# A nanobody against a carboxymuconolactone decarboxylase-like domain

## The site

A surface that mixes hydrocarbon with charge poses a chemical problem: a binder must cover the greasy side chains without stranding polar groups away from water. This mostly helical site on the carboxymuconolactone decarboxylase-like domain-containing protein of Friedmanniomyces endolithicus was such a surface, and the binder was a nanobody of 119 residues. Every structure and every effect on binding described here came from computation, and none was measured.

Target sequence: MLVGLGEATQGVLPLDAREVVSLVCAAHFGSVYATQAHTEIAMKLKLLSHAQCQSITAGEKAEGMSEVGNLAYETAYFLLNVRGPLSQELWDQCLRAFGKEGTVGLVHYVALCTWTSIALNAAM

Starting nanobody: EVQLVESGGGVVQPGGSLRLSCAASGSTLSRNDVAWYRQAPGKQRELVALIGYGDYTVSADSVKGRFTISRVNAKDTVYLQMNSLRPEDTALYYCYMLEHLGVGFGEYWGQGTLVTVSS

A model of the two together, with the target as the first chain:
């Protein structure tokens, strides 16, 4: 089921938002490999600048991102760092920016990145 | 083995049009990020246009309004429609695919197709 989840979540996200989530998760779990891989992806595809990738991997919100990039950052950060349900305010912002399918996809992509990051850290 | 094959290059006068095609064997383009890069003599390879899964696109500023990337899933083919061609568009154009592999990625390059815009 993880392959099907990956396909469903990747396909509904703008590409820059996808990479923002990947980098937030990589930073959160301390994955050097994922940090390097997604920095390369974002730069090769011109989705984020090197400075933006460095900010996110340092645990900071990058300047100059798109609206969906900013929301992806805030939502991923919240889901990883704040106990309890996602705030109604962030949920509503995501619905407006991503629609229902995209919002569900964003949340599940954070979950997918979390699952793979834990597995990678365990395997070293 | 994944292979990308470009076609559609050629010689064209300024103001003309060409359509480049990219097809894959050993993988599918419809489920991956696919891009066109170009390299002019003496210059670094540069991203021209990108289409992601779900058909979000990005184009370089130098080609916006003139070049359009598209995908036809039934044919598993990615196209670059190039209009209003200029001599500075002369380059070897490469198809590039980025394949997500969970925590990492694979990257694949085609052999390139030559576009020459000459007056």
């Amino acid at each position: 089921m993880l392959v099907g989840l990956g396909e469903a979540t990747q396909g509904v996200l703008p590409l820059d938002a996808r990479e923002v989530v990947s980098l937030v998760c990589a930073a959160h779990f301390g994955s050097v490999y994922a940090t390097q891989a997604h920095t390369e992806i974002a730069m090769k595809l011109k989705l984020l600048s090197h400075a933006q990738c460095q900010s996110i991997t340092a645990g900071e919100k990058a300047e100059g991102m798109s609206e969906v990039g900013n929301l992806a950052y805030e939502t991923a950060y919240f889901l990883l760092n704040v106990r309890g349900p996602l705030s109604q305010e962030l949920w509503d912002q995501c619905l407006r920016a991503f629609g229902k399918e995209g919002t569900v996809g964003l949340v599940h992509y954070v979950a997918l990145c979390t699952w793979t990051s834990i597995a990678l850290n365990a395997a070293m | 083995e994944v292979q990308l094959v470009e076609s559609g290059g050629g010689v064209v006068q300024p103001g003309g049009s060409l359509r480049l095609s990219c097809a894959a064997s050993g993988s599918t383009l419809s489920r991956n990020d696919v891009a066109w890069y170009r390299q002019a003599p003496g210059k670094q390879r540069e991203l021209v246009a990108l289409i992601g899964y779900g058909d979000y696109t990005v184009s370089a500023d130098s080609v916006k309004g003139r070049f359009t990337i598209s995908r036809v899933n039934a044919k598993d083919t990615v196209y670059l429609q190039m209009n209003s061609l200029r001599p500075e568009d002369t380059a070897l154009y490469y198809c590039y695919m980025l394949e997500h592999l969970g925590v990492g990625f694979g990257e694949y390059w085609g052999q390139g197709t030559l576009v020459t815009v000459s007056s």

Numbering runs sequentially along each chain, without an antibody scheme. At the start, the binder's Arg31 and Asp33 in CDR1 and Glu107 in CDR3 formed salt bridges with target Glu7, Arg18 and Lys44, respectively. Binder leucines 47, 50 and 98 gathered around target Leu45, while the rest of CDR3 reached toward target Ala37, Ile41, Thr116 and Leu120. Each step made one substitution in the best design so far and was compared with that design.

## CDR3 and the target's helices

Step 1 was Gly104Phe in CDR3, and my read was a probable gain in predicted affinity. The glycine had only grazed target Tyr33, whereas the phenylalanine lay against target Thr116 and Leu120. Covering these with a nonpolar ring was a plausible benefit, although other contacts changed too: binder Tyr96 reached target Lys44, binder Leu101 reached target Leu2, and binder Tyr56 left target Leu13. Phe104 was carried forward.

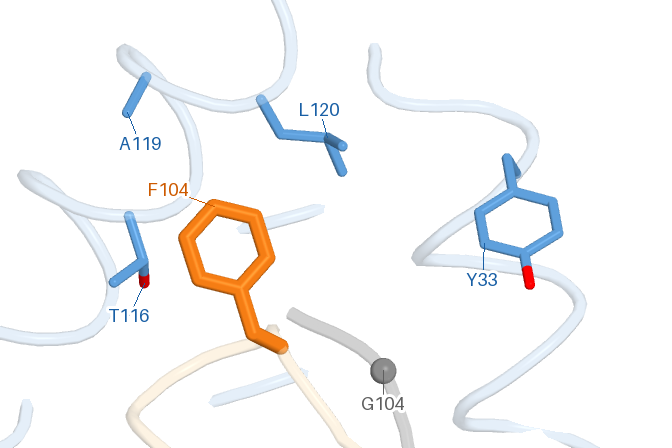
Gly104Phe with target Tyr33, Thr116, Ala119 and Leu120; in all close-ups the old side chain is gray, the new one orange and the target's residues blue. Dashes in these pictures mark polar contacts in a single prediction; the text follows the consensus of the predictions, so the two can differ.

In step 2, Val103Pro in CDR3 was expected to lower affinity sharply. The valine had nestled against target Ala34, Cys113 and Thr116, with backbone hydrogen bonds to target His38 and Thr116. The variant could not be placed reliably. Proline lacks an amide hydrogen and restricts the backbone, so it probably disrupted that bonding. Val103 stayed.

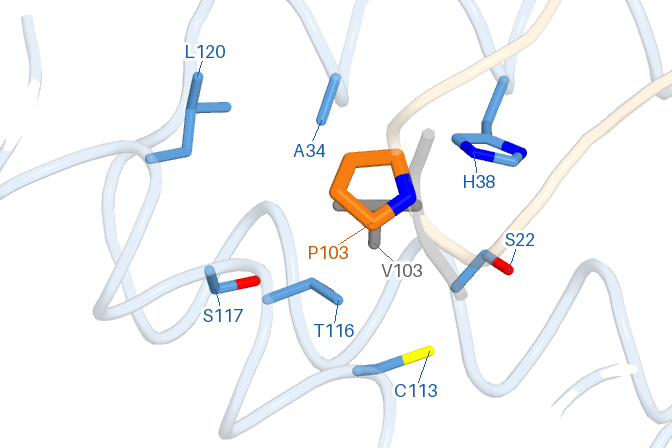
Val103Pro with target residues including Ala34, His38, Cys113 and Thr116.

The Tyr96Pro variant of step 3 was predicted to bind far less tightly than the best design so far. At the base of CDR3, the tyrosine had rested on target Lys44 and Leu45; with proline, the binding geometry was uncertain. Proline removed the aromatic surface and may also have distorted the strand that launches the loop. It was dropped.

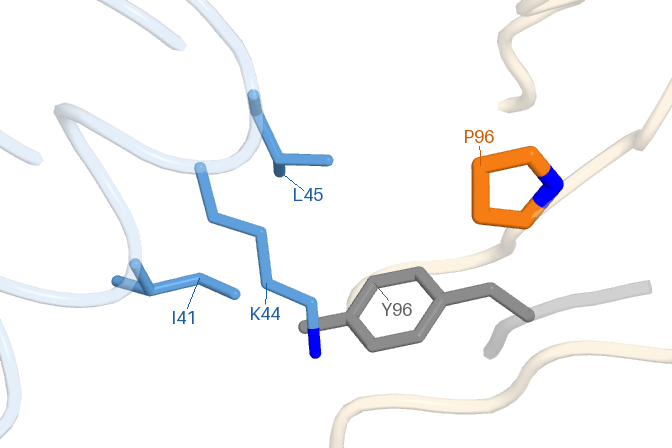
Tyr96Pro with target Ile41, Lys44 and Leu45.

## CDR2, CDR1 and position 102 of CDR3

For Leu50Ile in CDR2, step 4, my read was probably no real difference in predicted affinity. The leucine had touched target Leu15, and the isoleucine touched target Leu45 instead. One hydrophobic contact apparently paid for the other, and Leu50 was retained.

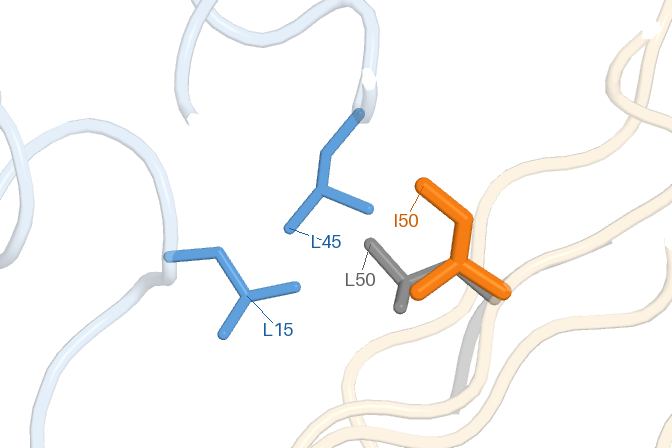
Leu50Ile with target Leu15 and Leu45.

In step 5, Gly102Ser in CDR3 was expected to lower affinity. The glycine backbone had hydrogen-bonded to target Gln10. Serine instead bonded to target His38 through its backbone, formed a hydrogen bond with target Thr116, and lay against Leu112 and Cys113. Meanwhile binder Val103 lost its backbone bonds to His38 and Thr116 and its contact with Cys113. Serine seemed to have taken over its neighbour's partners at a net cost, and glycine stayed.

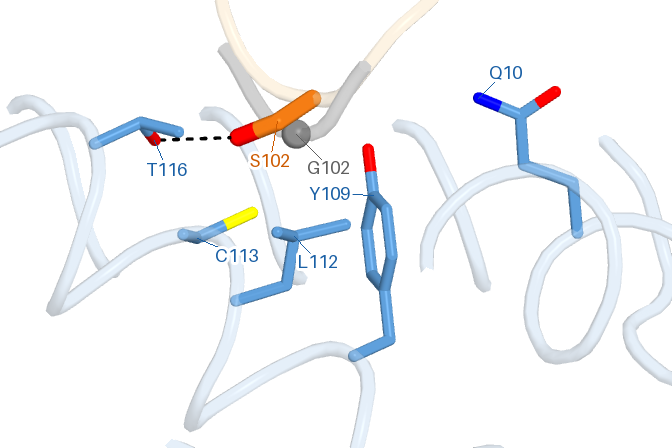
Gly102Ser with target Gln10, Tyr109, Leu112, Cys113 and Thr116.

With Asp33Gln in CDR1, step 6, the complex was predicted to be much weaker. The aspartate had touched target Leu15 and formed a salt bridge with target Arg18. Glutamine can hydrogen-bond but is longer and uncharged, and no dependable arrangement of the complex emerged. Loss of the charge pair was the likely cause, and Asp33 was kept.

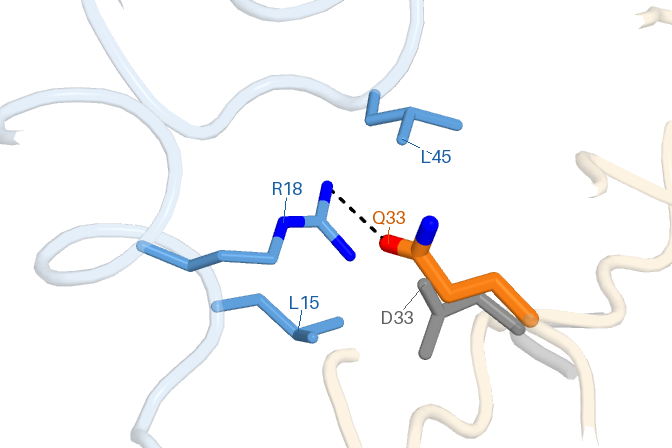
Asp33Gln with target Leu15, Arg18 and Leu45.

Step 7 tried Gly102Arg, and I read it as a probable large loss in computed affinity. The variant had no trustworthy placement, so nothing could be identified in place of the glycine's backbone bond to target Gln10. A long, charged side chain was presumably hard to accommodate where even serine had rearranged the loop's contacts. It was discarded.

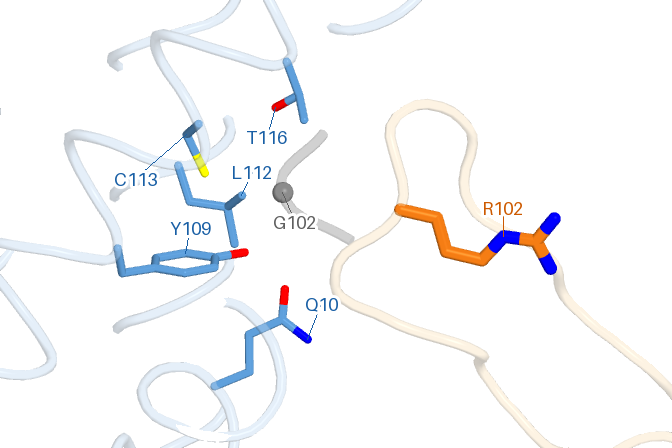
Gly102Arg, with the variant laid onto the earlier design's pose, beside target Gln10, Tyr109, Leu112, Cys113 and Thr116.

Gly102Thr, step 8, was expected to reduce affinity. Like serine, threonine exchanged the bond to target Gln10 for bonds to target His38 and Thr116, and it touched target Tyr109, Leu112 and Cys113. Binder Val103 again lost His38 and Cys113, and binder Leu101 lost Leu112. A residue can evidently gain contacts while its loop fares worse, so Gly102 remained.

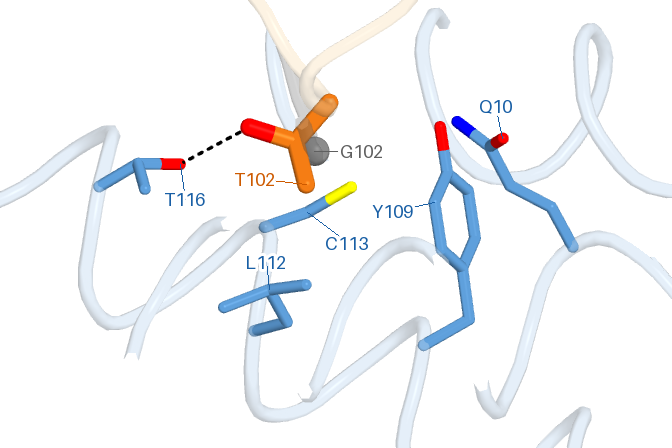
Gly102Thr with target Gln10, Tyr109, Leu112, Cys113 and Thr116.

The Asp33Ile variant of step 9 was predicted to bind less tightly, and its position on the target was uncertain. Isoleucine might have suited target Leu15, but it offered nothing to target Arg18. The drop was smaller than with glutamine, yet both results suggested that the negative charge mattered. Asp33 stayed.

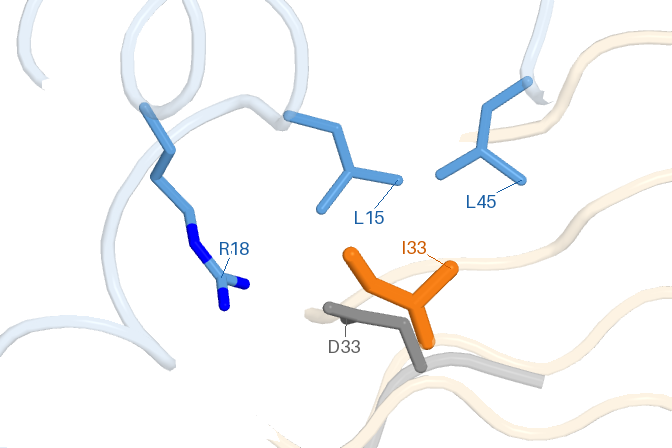
Asp33Ile with target Leu15, Arg18 and Leu45.

## The middle of CDR3

My read on Leu101Pro, step 10, was a probable steep fall in predicted affinity. The leucine had covered target Leu2, Val3 and Leu112, while the proline variant found no well-defined fit. Proline has less reach and probably also constrained the backbone between binder His100 and Gly102, both bonded to target Gln10. It was set aside.

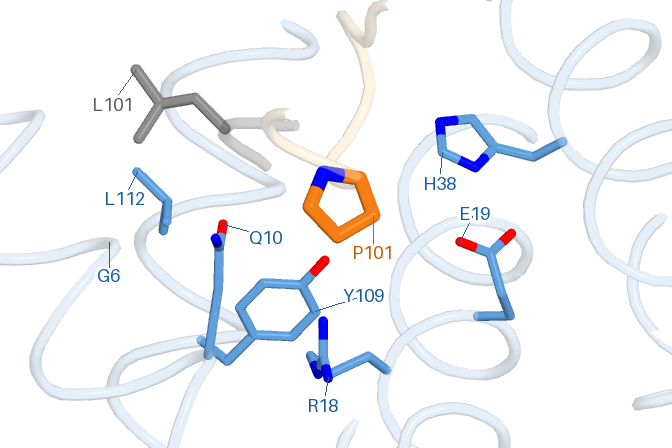
Leu101Pro, with the variant laid onto the earlier design's pose, near target residues including Gly6, Gln10, Tyr109 and Leu112.

In step 11, Leu101Tyr was expected to leave affinity essentially intact. Of the leucine's partners, tyrosine kept only target Val3, while binder His100 gained a hydrogen bond to target Glu19. The position apparently accepted another largely nonpolar side chain without requiring the same contacts. With no clear advantage to the change, Leu101 stayed.

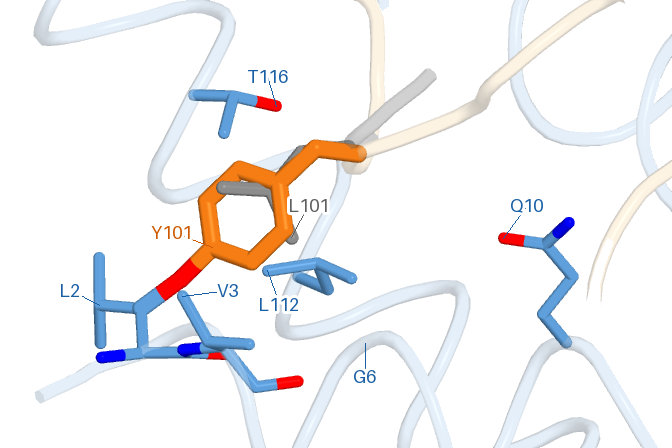
Leu101Tyr with target residues including Leu2, Val3 and Leu112.

With Gly102Glu, step 12, the complex was predicted to be weaker. The binder shifted on the target, and glutamate touched target Leu2 instead of bonding to target Gln10. Binder His100 lost its backbone bond to Gln10, and binder Leu101 lost target Leu2 and Val3. New contacts, such as binder Val103 with target Leu120, did not appear to compensate. Glycine stayed, probably favoured for its small size or backbone freedom.

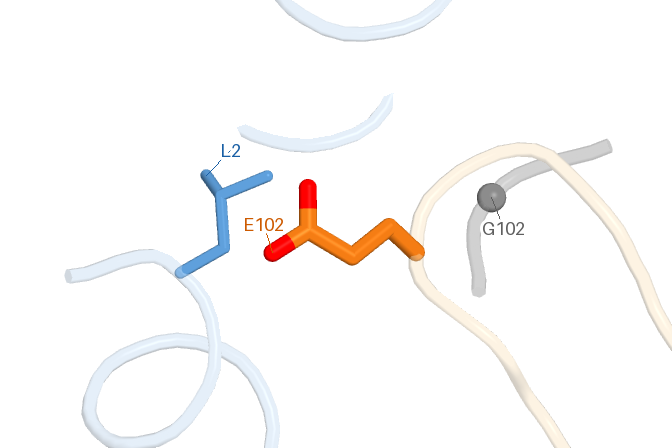
Gly102Glu, with the old binder laid onto the new pose, beside target Leu2.

Step 13 was Leu101Arg, which I read as a probable loss in computed affinity. Arginine merely brushed target Val3, Gln10, Leu112 and Thr116, and binder Gly102 lost its bond to Gln10. Binder His100 bonded to target Glu19, as it had in the tyrosine variant. A charged side chain seemed a poor cover for this greasy patch, and leucine was retained.

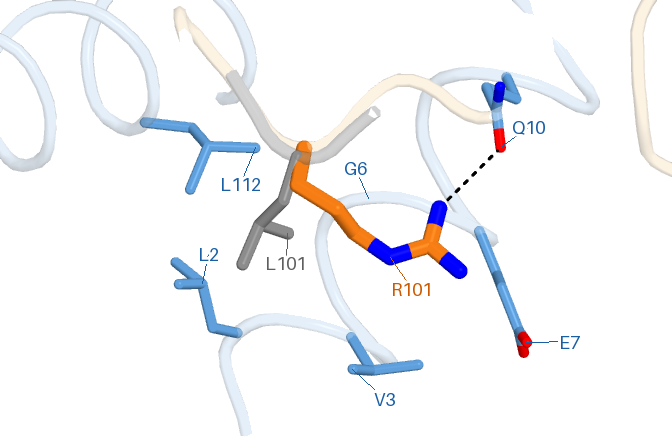
Leu101Arg with target residues including Leu2, Val3, Gln10 and Leu112.

In step 14, His100Ser was expected to raise affinity. The histidine had leaned on target Gln10, bonded to it through the backbone, and hydrogen-bonded to target Arg18. Serine kept only the backbone bond, while binder Tyr53 gained contact with Gln10. These contacts did not readily explain the gain, since the same Tyr53 contact had appeared in variants that fared worse. Relief of crowding was one possibility. Ser100 joined Phe104 in the best design so far.

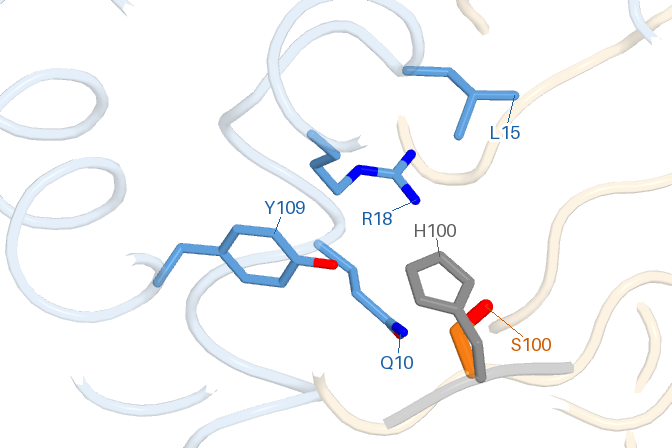
His100Ser with target Gln10, Leu15, Arg18 and Tyr109.

The Leu101Ile variant of step 15 was predicted to bind about as tightly as the best design so far. Leucine now touched target Leu2 and Leu112, and isoleucine kept only Leu2. As with tyrosine, nonpolar character seemed to matter more than exact shape. Leu101 was left in place.

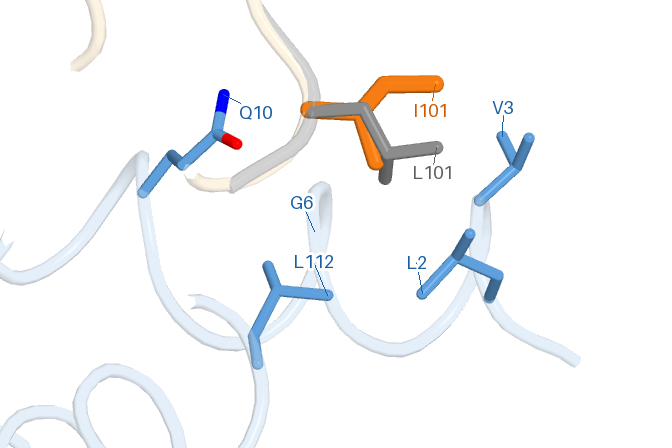
Leu101Ile with target residues including Leu2, Val3 and Leu112.

## Position 105 of CDR3 and position 52 of CDR2

For Phe105Trp in CDR3, step 16, my read was a probable loss in predicted affinity. Phenylalanine had sat against target Ala37, His38 and Ile41. Tryptophan kept Ala37 and Ile41, left His38 and spread onto target Tyr33 and Ala34, while binder Val103 gained target Ser117. The contacts alone did not account for the loss, though the larger ring may have fitted less well. Phe105 stayed.

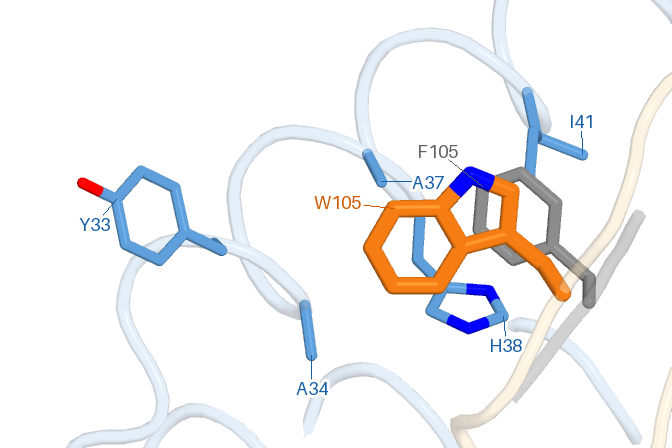
Phe105Trp with target Tyr33, Ala34, Ala37, His38 and Ile41.

In step 17, Gly52Glu in CDR2 was expected to increase affinity. Glycine had made no consistent contact, whereas glutamate lay against target Leu15 and hydrogen-bonded to its backbone. A carboxylate is a good partner for a backbone amide, and this anchor apparently outweighed the losses nearby. Binder Leu50 left target Leu45, binder Tyr56 left target Pro14, and binder Tyr53 lost a hydrogen bond to the backbone of target Glu7. Glu52 was carried forward.

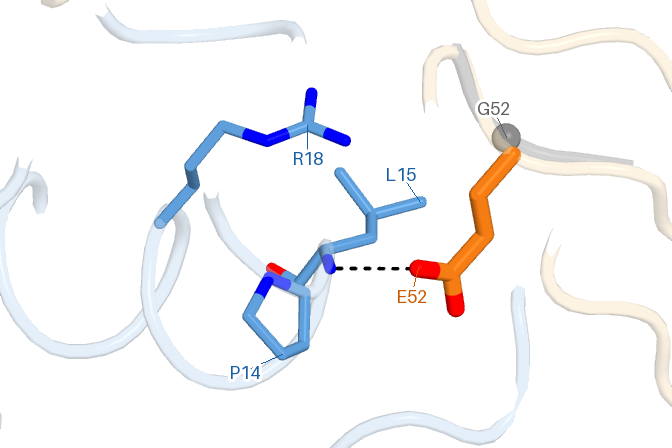
Gly52Glu with target Pro14, Leu15 and Arg18.

## The whole complex

The best design overall combined Gly104Phe, His100Ser and Gly52Glu. It was predicted to bind far more tightly than the starting nanobody, with a confidently modelled interface.

Final nanobody: EVQLVESGGGVVQPGGSLRLSCAASGSTLSRNDVAWYRQAPGKQRELVALIEYGDYTVSADSVKGRFTISRVNAKDTVYLQMNSLRPEDTALYYCYMLESLGVFFGEYWGQGTLVTVSS

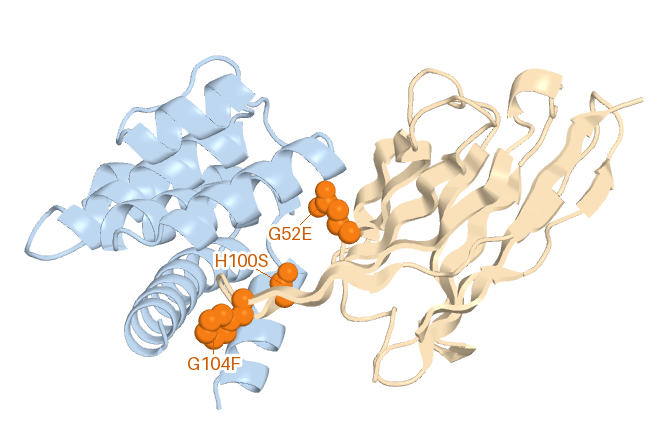
The whole final complex, with the target pale blue, the binder pale orange and the side chains that differ from the start shown as orange spheres.

## What this target wants from a binder

The predictions favoured a CDR3 that combined backbone hydrogen bonds with hydrophobic cover. Binder Ser100 and Gly102 bonded to target Gln10, and Val103 to target His38 and Thr116, all through the main chain. Position 100 did better with serine than histidine, and position 102 did best with no side chain. Position 101 accepted leucine, isoleucine or tyrosine near target Leu2 and Val3. Phenylalanine suited both position 104, against target Thr116 and Leu120, and position 105, against target Ala37 and Ile41.

Around that loop, the predictions favoured acidic residues at binder position 33, facing target Arg18, and position 52, facing the backbone of target Leu15. They also favoured keeping Tyr96 against target Lys44 and Leu45, with leucine or isoleucine at position 50. The salt bridges from binder Arg31 to target Glu7 and from binder Glu107 to target Lys44 persisted, but were never tested by substitution.

The changes to avoid, by these predictions, were proline at binder positions 96, 101 or 103, neutralizing Asp33, arginine at 101, tryptophan at 105, and adding a side chain at 102.